# Side-chain substitutions in a minibinder against a bacterial cupin

The target is a cupin from bacteria.

Target sequence: MSNAPASAHVAVSPVDVAAGLTELWSPRVIGAFDDNYVKVAKVQGTFGWHRHPDEDELFHILRGRLRIELRNGPVTLEAGQMFVVPRGVEHCPVAEEECLLMLVERKTTLHSGDSPNEKTRSIEEQLGRA

Starting binder sequence: MTKAEQVADSERLFREQIAELLEKIEKRFRESGGLSAADIKKFMLDLRSFKKGFKYELAKIRNQ

Here is the predicted structure of the unmutated complex.
């Protein structure tokens, strides 16, 4: 189908994309499959306690080390390891040093509008004004 | 969970994180008689990440 070929058939290096990020804790979408996004992030410090009541969240460490605090004890991930935080589970990711990671999580919203306001917000997010 | 309940839950967790940060700052001040430049950098980094994480969660809830 010719109406999709502009975006297809280019391999992505998650670690290289993550390494190029300049802002901490700012995930970038690098792909999608089914109802999920594949994202990468550069992180350091403490994210903060949170939970996702209706979605699991997969962490995969590309470089460095991530500790995921859980209410019943932490899980520490080295490069190459993964862990899935089940839906509803409170967790707090912590990176003592710079860490590059990949995330897989459900798409949060499908907005079918073509409003200029949606495009404007996207531009503001790209400029760091969100 | 409703969107309103998810927002409230996220707000509760954010408040808990801020309270914990404030306790860490107070403890460090007591132990060292003040905050070094490195201390301030570390606490500001945590605060920035808490704010970013909270905004991210609210945006996800809004876009459900």
């Amino acid at each position: 189908m010719s109406n999709a070929p502009a975006s297809a058939h280019v391999a992505v290096s998650p670690v290289d994309v993550a390494a190029g990020l300049t802002e901490l804790w700012s995930p970038r979408v690098i792909g999608a499959f089914d109802d999920n996004y594949v994202k990468v992030a550069k992180v350091q410090g403490t994210f903060g306690w949170h939970r996702h009541p209706d979605e699991d969240e997969l962490f995969h460490i590309l470089r460095g080390r991530l500790r995921i605090e859980l209410r019943n004890g932490p899980v520490t991930l080295e490069a190459g390891q993964m862990f899935v935080v089940p839906r509803g589970v409170e967790h707090c990711p912590v990176a003592e040093e710079e860490c590059l990671l990949m995330l897989v999580e459900r798409k949060t919203t499908l907005h079918s509008g073509d409003s200029p306001n949606e495009k404007t917000r996207s531009i503001e997010e790209q400029l760091g004004r969100a | 969970m409703t969107k309103a309940e998810q927002v409230a839950d996220s707000e509760r967790l954010f408040r808990e994180q801020i309270a914990e940060l404030l306790e860490k700052i107070e403890k460090r001040f007591r132990e060292s008689g003040g905050l070094s430049a490195a201390d301030i950098k570390k606490f500001m980094l945590d605060l920035r990440s808490f704010k970013k994480g909270f905004k991210y969660e609210l945006a996800k809830i809004r876009n459900q």

Every structure and binding outcome here is a computed prediction, with no affinity measurement behind it.

## 1. What do D9E and S49L do together?

They make the design less likely to bind, by the model, so the start remains the parent, the design on which the next step builds. Binder D9, in helix 1, forms a salt bridge with target R51, while S49, in helix 2, rests against target W25 and hydrogen-bonds to the T46 backbone. The variant cannot be placed reliably, so its contacts offer no explanation.

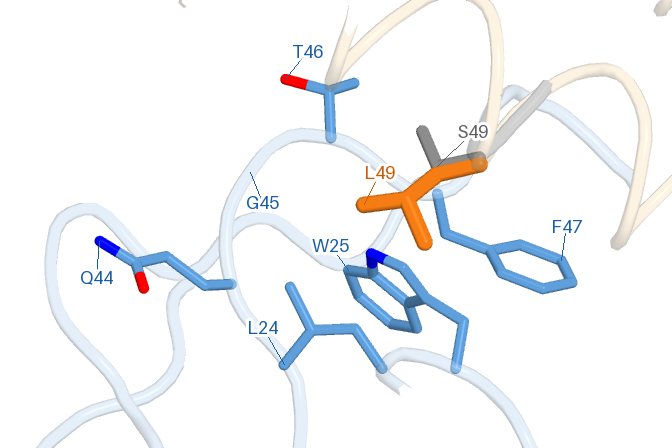
S49L overlaid on the parent's pose, with the old side chain gray, the new one orange and target residues, including W25 and T46, blue. Each close-up shows one of several predicted models, with close polar atoms joined by dashes; only those that persist from model to model count as bonds in the text.

## 2. How does Q17N fare?

The model rates it far more likely to bind, and it becomes the parent. Q17, in helix 1, lies against target G48. Asparagine keeps that contact, adds W49 and hydrogen-bonds to the W49 backbone. Being one methylene shorter probably puts its amide at the right distance from this target loop.

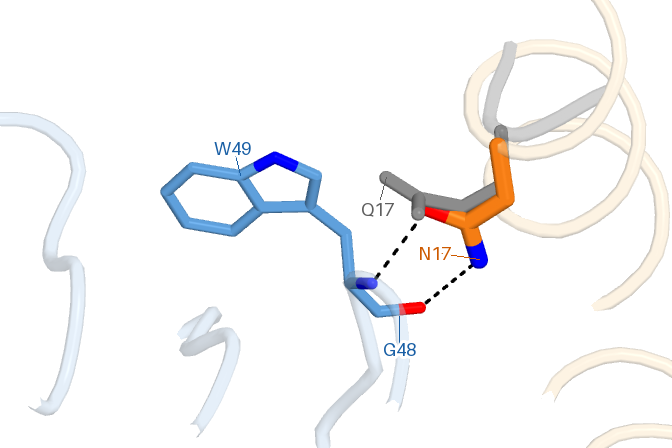
Q17N beside target G48 and W49, with the old binder overlaid on the new pose.

## 3. What does D9E do alone?

Predicted binding becomes less likely, and D9 stays. The longer acid loses the salt bridge to target R51 yet remains near the negative charge of target E90. In this parent, it seems to keep the repulsion without the attraction.

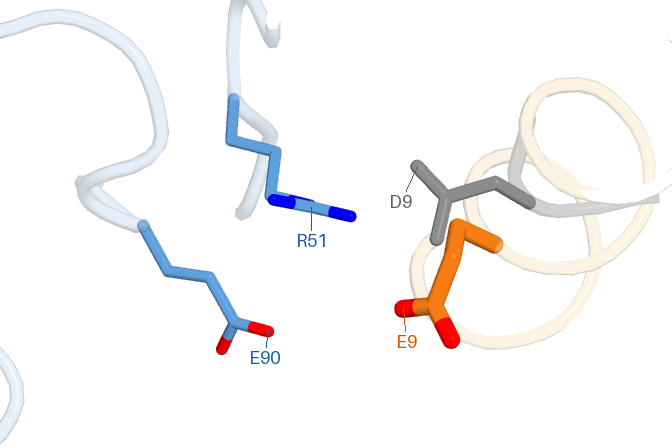
D9E with target R51 and E90.

## 4. What follows from F50W?

The variant is far less likely to bind, by the model, and is dropped. F50, in helix 2, lies along target T46, F47 and G48. Tryptophan hydrogen-bonds to the F47 backbone but leaves T46, and binder S49 and K52 lose their hydrogen bonds to target T46 and S26. The larger ring may disturb how the helix sits.

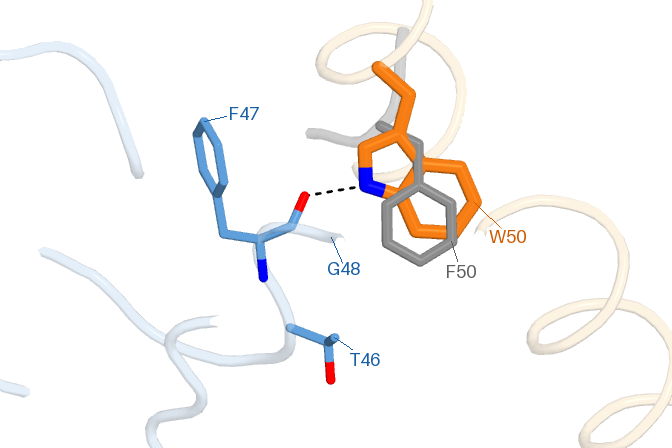
F50W against target T46, F47 and G48.

## 5. How do A37P and A59N compare with the parent?

The computed likelihood of binding is about the same, and neither is kept. Both alanines sit in helix 2 without a lasting target contact. Proline adds none, and N59 only grazes target E118.

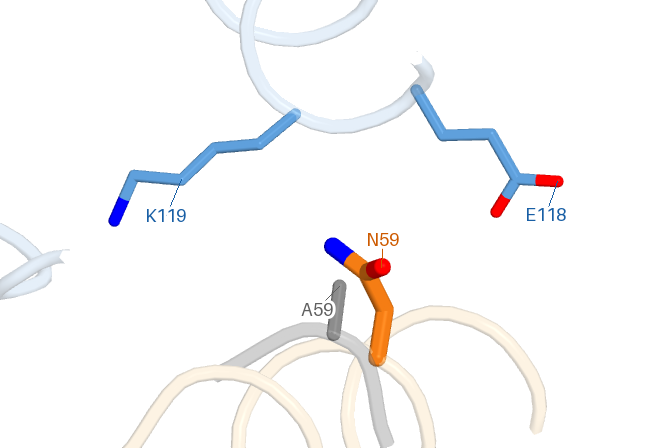
A59N near target E118 and K119.

## 6. What happens with D46E and F50M?

The model finds this pair less likely to bind, so the parent stands. In helix 2, E46 still touches target T46 but lacks aspartate's hydrogen bond to its backbone. M50 only brushes the loop that phenylalanine covers. Either loss could be responsible.

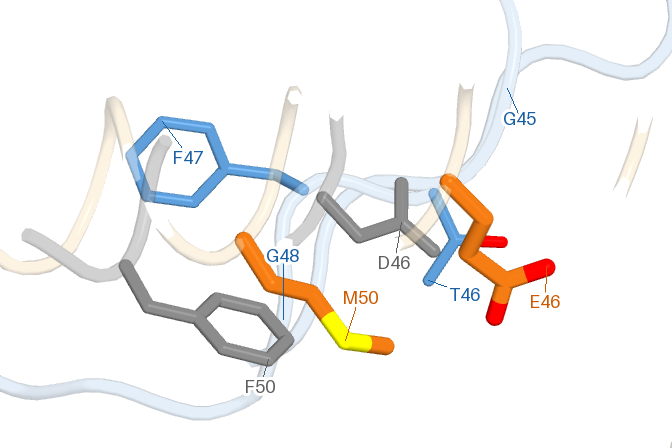
D46E and F50M along target G45 through G48.

## 7. What is the effect of K55S?

Binding is predicted to be about as likely as before, and K55 stays. Neither lysine nor serine engages the target from this helix 2 position.

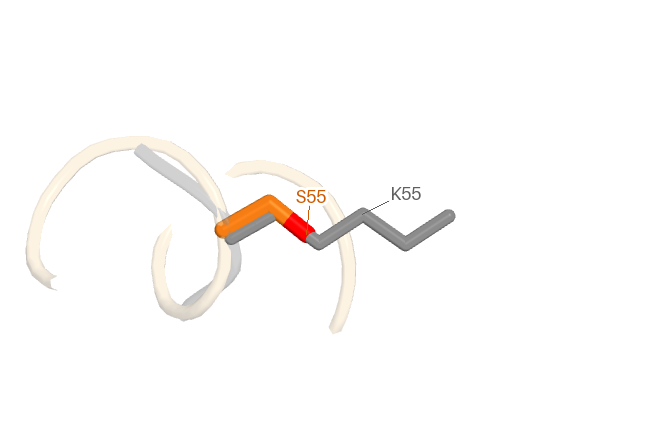
K55S, with the old binder overlaid on the new pose and no target residue close enough to draw.

## 8. How does R12K turn out?

By the model, it is less likely to bind, and arginine is retained. R12, in helix 1, forms a salt bridge with target E90 despite the nearby positive charges of R51 and R71. Lysine has the same charge but holds no contact, suggesting that arginine's reach and broad guanidinium group matter in this parent.

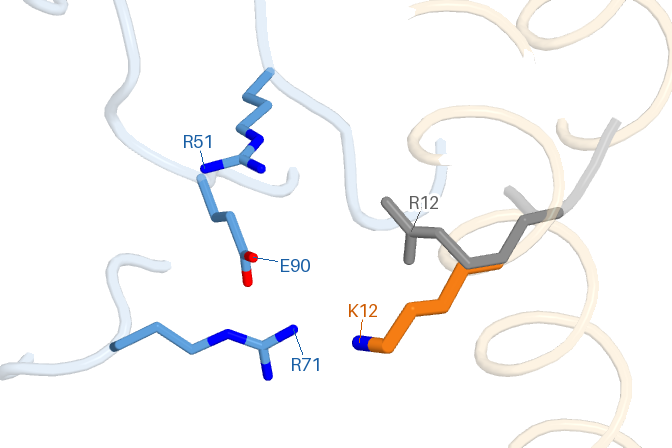
R12K with target R51, R71 and E90.

## 9. What does L58I do?

It leaves the predicted chance of binding essentially unchanged and is not carried forward. Neither isomer makes a persistent target contact from this part of helix 2.

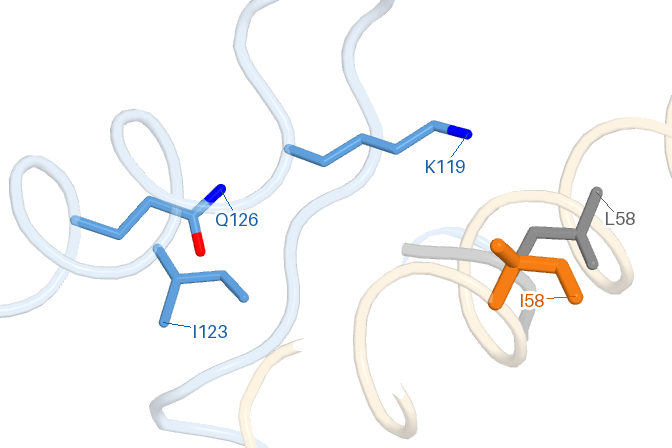
L58I with target K119, I123 and Q126.

## 10. What comes of E16Q, F54W and Q64E?

Together they make binding less likely in the model and are set aside. Neutralizing E16, in helix 1, turns its salt bridge with target R71 into a hydrogen bond. Position 54 stays off the interface, and the terminal residue loses its faint contact with target D54 and H111. The lost charge pair is a plausible cause, but it is not tested alone.

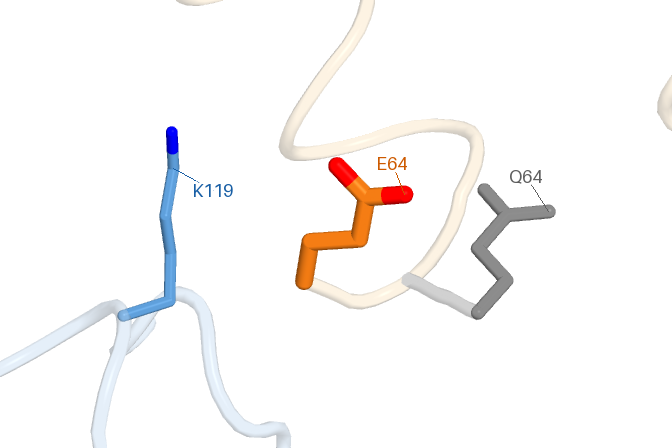
Q64E near target K119, with the old binder overlaid on the new pose.

## 11. How do L13F and D46G fare?

This variant comes out far less likely to bind in the prediction, and the parent is unchanged. Binder L13, in helix 1, nestles against target W49 and H50, while D46 bonds to the target's T46 backbone. No dependable pose emerges for the variant. Glycine removes a contacting side chain and tends to loosen helices, which may explain the result, though the two substitutions are not separated.

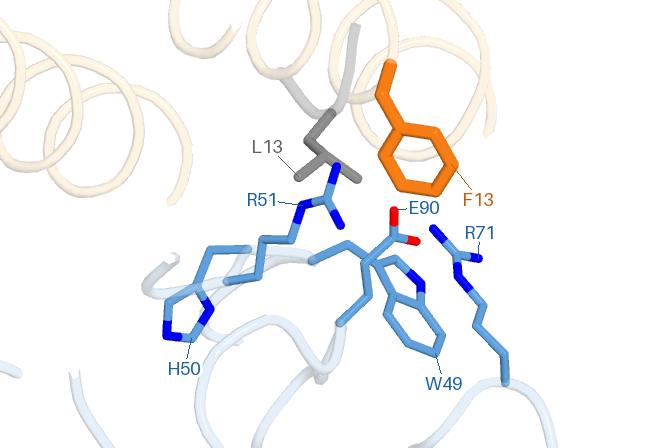
L13F overlaid on the parent's pose, among target W49, H50, R51, R71 and E90.

## 12. What do F50I and E57M do together?

They yield a new parent that is more likely to bind, by the model. I50 keeps target T46 but gives up F47 and G48. Farther along helix 2, M57 trades glutamate's hydrogen bond with target H52 for packing against H50 and H52. Binder L45 and K52 also come to rest against target Q44 and W25, respectively. A flexible, nonpolar methionine plausibly suits the histidine rings, but neither substitution can be credited alone.

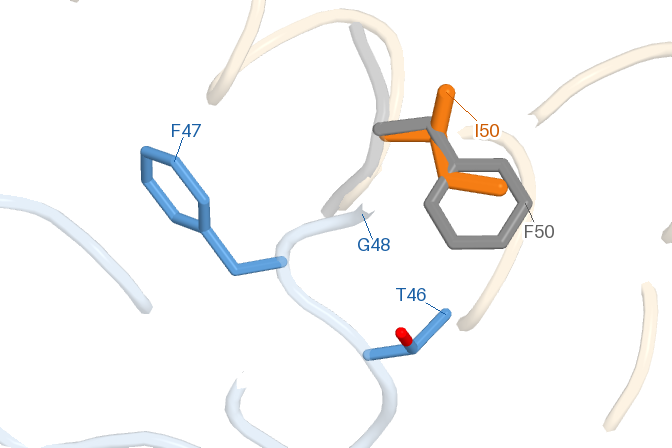
F50I beside target T46, F47 and G48, with the old binder overlaid on the new pose.

## 13. What happens with D9E, L13F and S49G?

The model judges the design more likely to bind, and all three are carried forward. E9 keeps the salt bridge to target R51, lies against that side chain and is clear of E90. F13 extends leucine's contacts with target W49 and H50 to R51 and E90. G49 gives up serine's hydrogen bond and close packing with target W25, and binder R12 and E16 lose their salt bridges.

D9E is unfavorable alone in step 3, and L13F is part of an unfavorable pair in step 11. Their value therefore appears to depend on the surrounding residues.

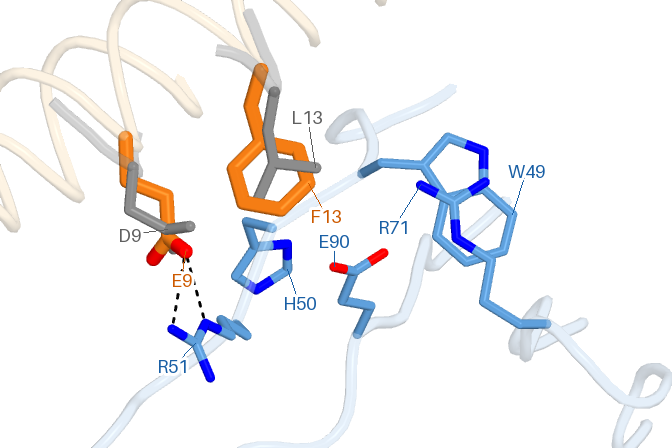
L13F and D9E among target W49, H50, R51, R71 and E90.

## 14. What is the effect of M1Q and R48K?

Predicted binding is about equally likely, so the parent stays. M1, at the binder's tip, rests on target P53, whereas glutamine only skims P53 and R51. Position 48, in helix 2, has no stable target partner with either basic residue.

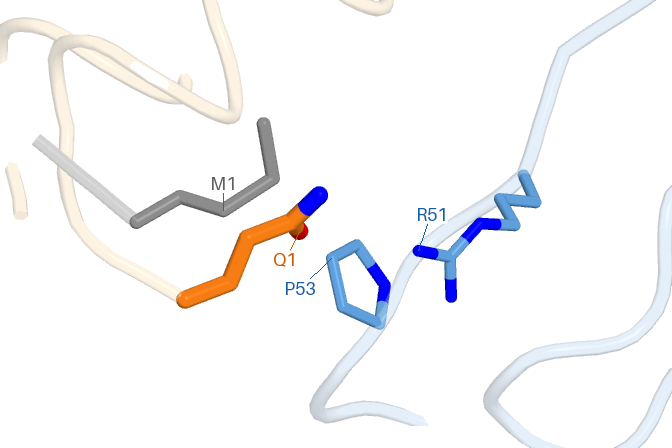
M1Q near target R51 and P53.

## 15. How do E9N and F13Y turn out?

The pair is less likely to bind, according to the model, and is not kept. Y13 preserves the ring's contacts and adds a hydrogen bond to target E90, but neutral N9 loses the salt bridge and hardly reaches target R51. The missing charge may outweigh the new bond, although the hydroxyl could carry its own cost.

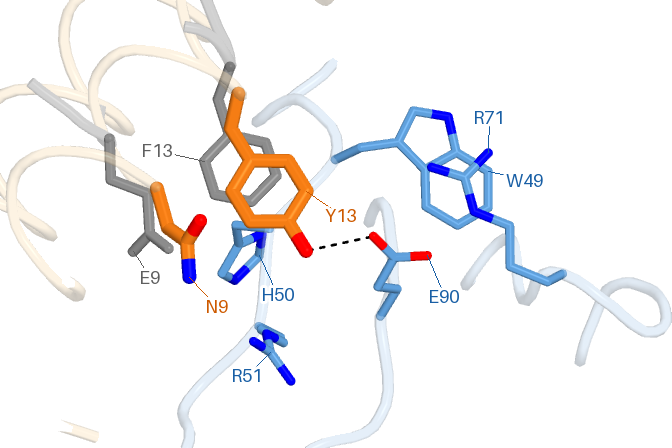
F13Y and E9N with target W49, H50, R51, R71 and E90.

## 16. What follows from E9D, D46N and M57Q?

Binding becomes far less likely, by the model, and all three are discarded. They alter the binder's partners for target R51, T46 and the H50/H52 pair at once. The variant's placement is too uncertain to show which change matters most.

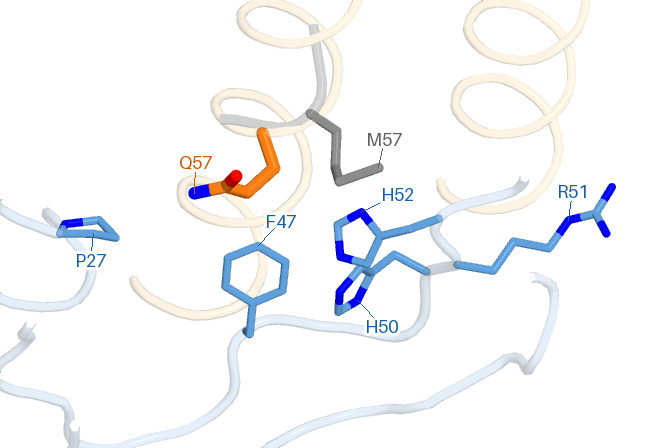
M57Q overlaid on the parent's pose, near target residues including H50 and H52.

## 17. What comes of G49T and G53Y?

The model makes this design far less likely to bind, so both glycines remain. In the parent, these helix 2 positions only just meet the target. T49 presses against target W25 and F47, and Y53 against F47, H50 and L127. The binder shifts, losing its contacts from M1 to target P53 and from L45 to Q44, along with the backbone hydrogen bond from I50 to T46. The added bulk probably pushes the helix out of place.

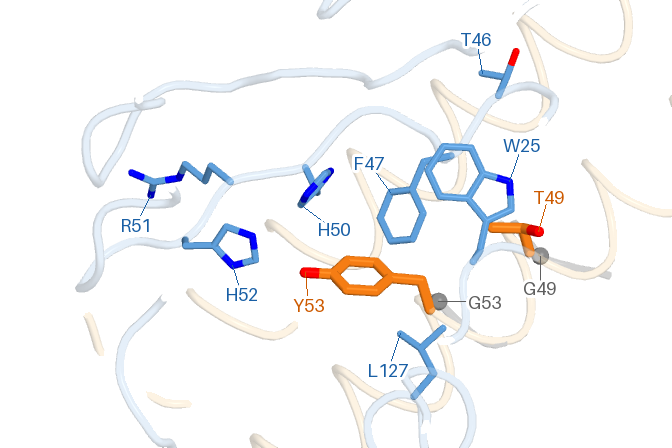
G49T and G53Y near target W25, F47, H50 and L127, with the old binder overlaid on the new pose.

## 18. How do N17H, L45A and I50F fare?

The result is far less likely to bind, by the model, and the parent holds. H17 and F50 reproduce the contacts of the residues they replace, while A45 retains only a trace of leucine's contact with target Q44. Binder M1 and F13 also part from target P53 and R51, respectively. Lost packing may contribute, but the contacts do not fully explain so large a drop.

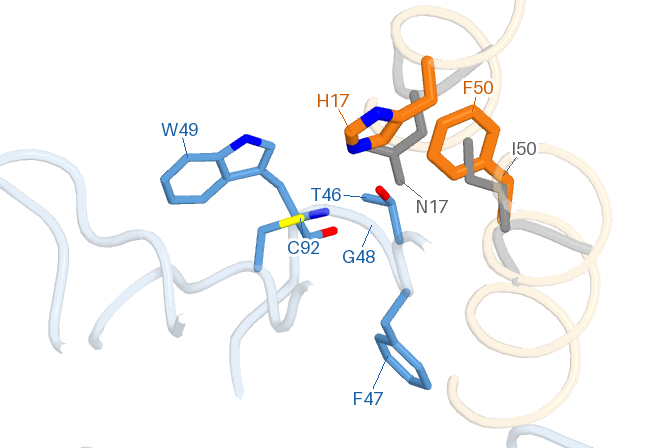
N17H and I50F with target T46 through W49 and C92.

## Which design ranks highest?

The design from step 13 does, and it is predicted to be far more likely to bind than the start. It carries D9E, L13F, Q17N, S49G, F50I and E57M.

Final binder sequence: MTKAEQVAESERFFRENIAELLEKIEKRFRESGGLSAADIKKFMLDLRGIKKGFKYMLAKIRNQ

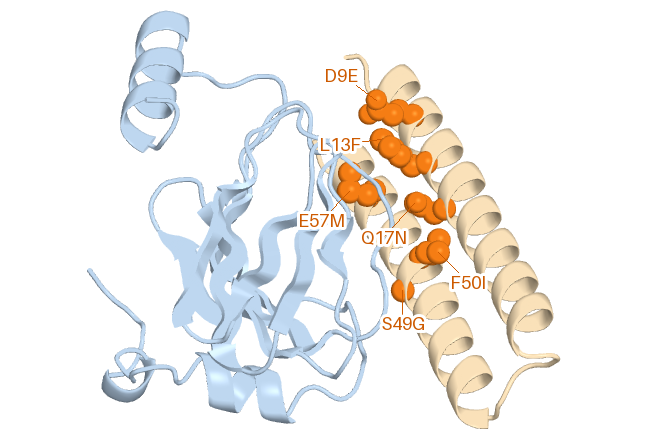
The final complex, with the target pale blue, the binder pale orange and side chains that differ from the start as orange spheres.

## What does this target want from a binder?

The predictions favor a close fit to the target loop from Q44 to P53, including hydrogen bonds to its backbone. The clearest preference is asparagine over glutamine at binder position 17, facing target W49. Helix 1 is also favored with F13 against target W49 through R51 and E9 paired with R51, although the evidence supports these only in combination with G49.

On helix 2, the favored set has L45 against target Q44, D46 and I50 at T46, and nonpolar M57 against H50 and H52. Binder K52 pairs with target E23, Y56 hydrogen-bonds to K39 and E105, and K60 pairs with E55 and E105, but no step tests those three positions.

The predictions disfavor tryptophan at 50 and added bulk at 49 and 53 together. Every variant that replaces D46 also ranks lower, though always alongside other substitutions. Changes confined to the fringe of the interface, or to positions outside it, make little predicted difference.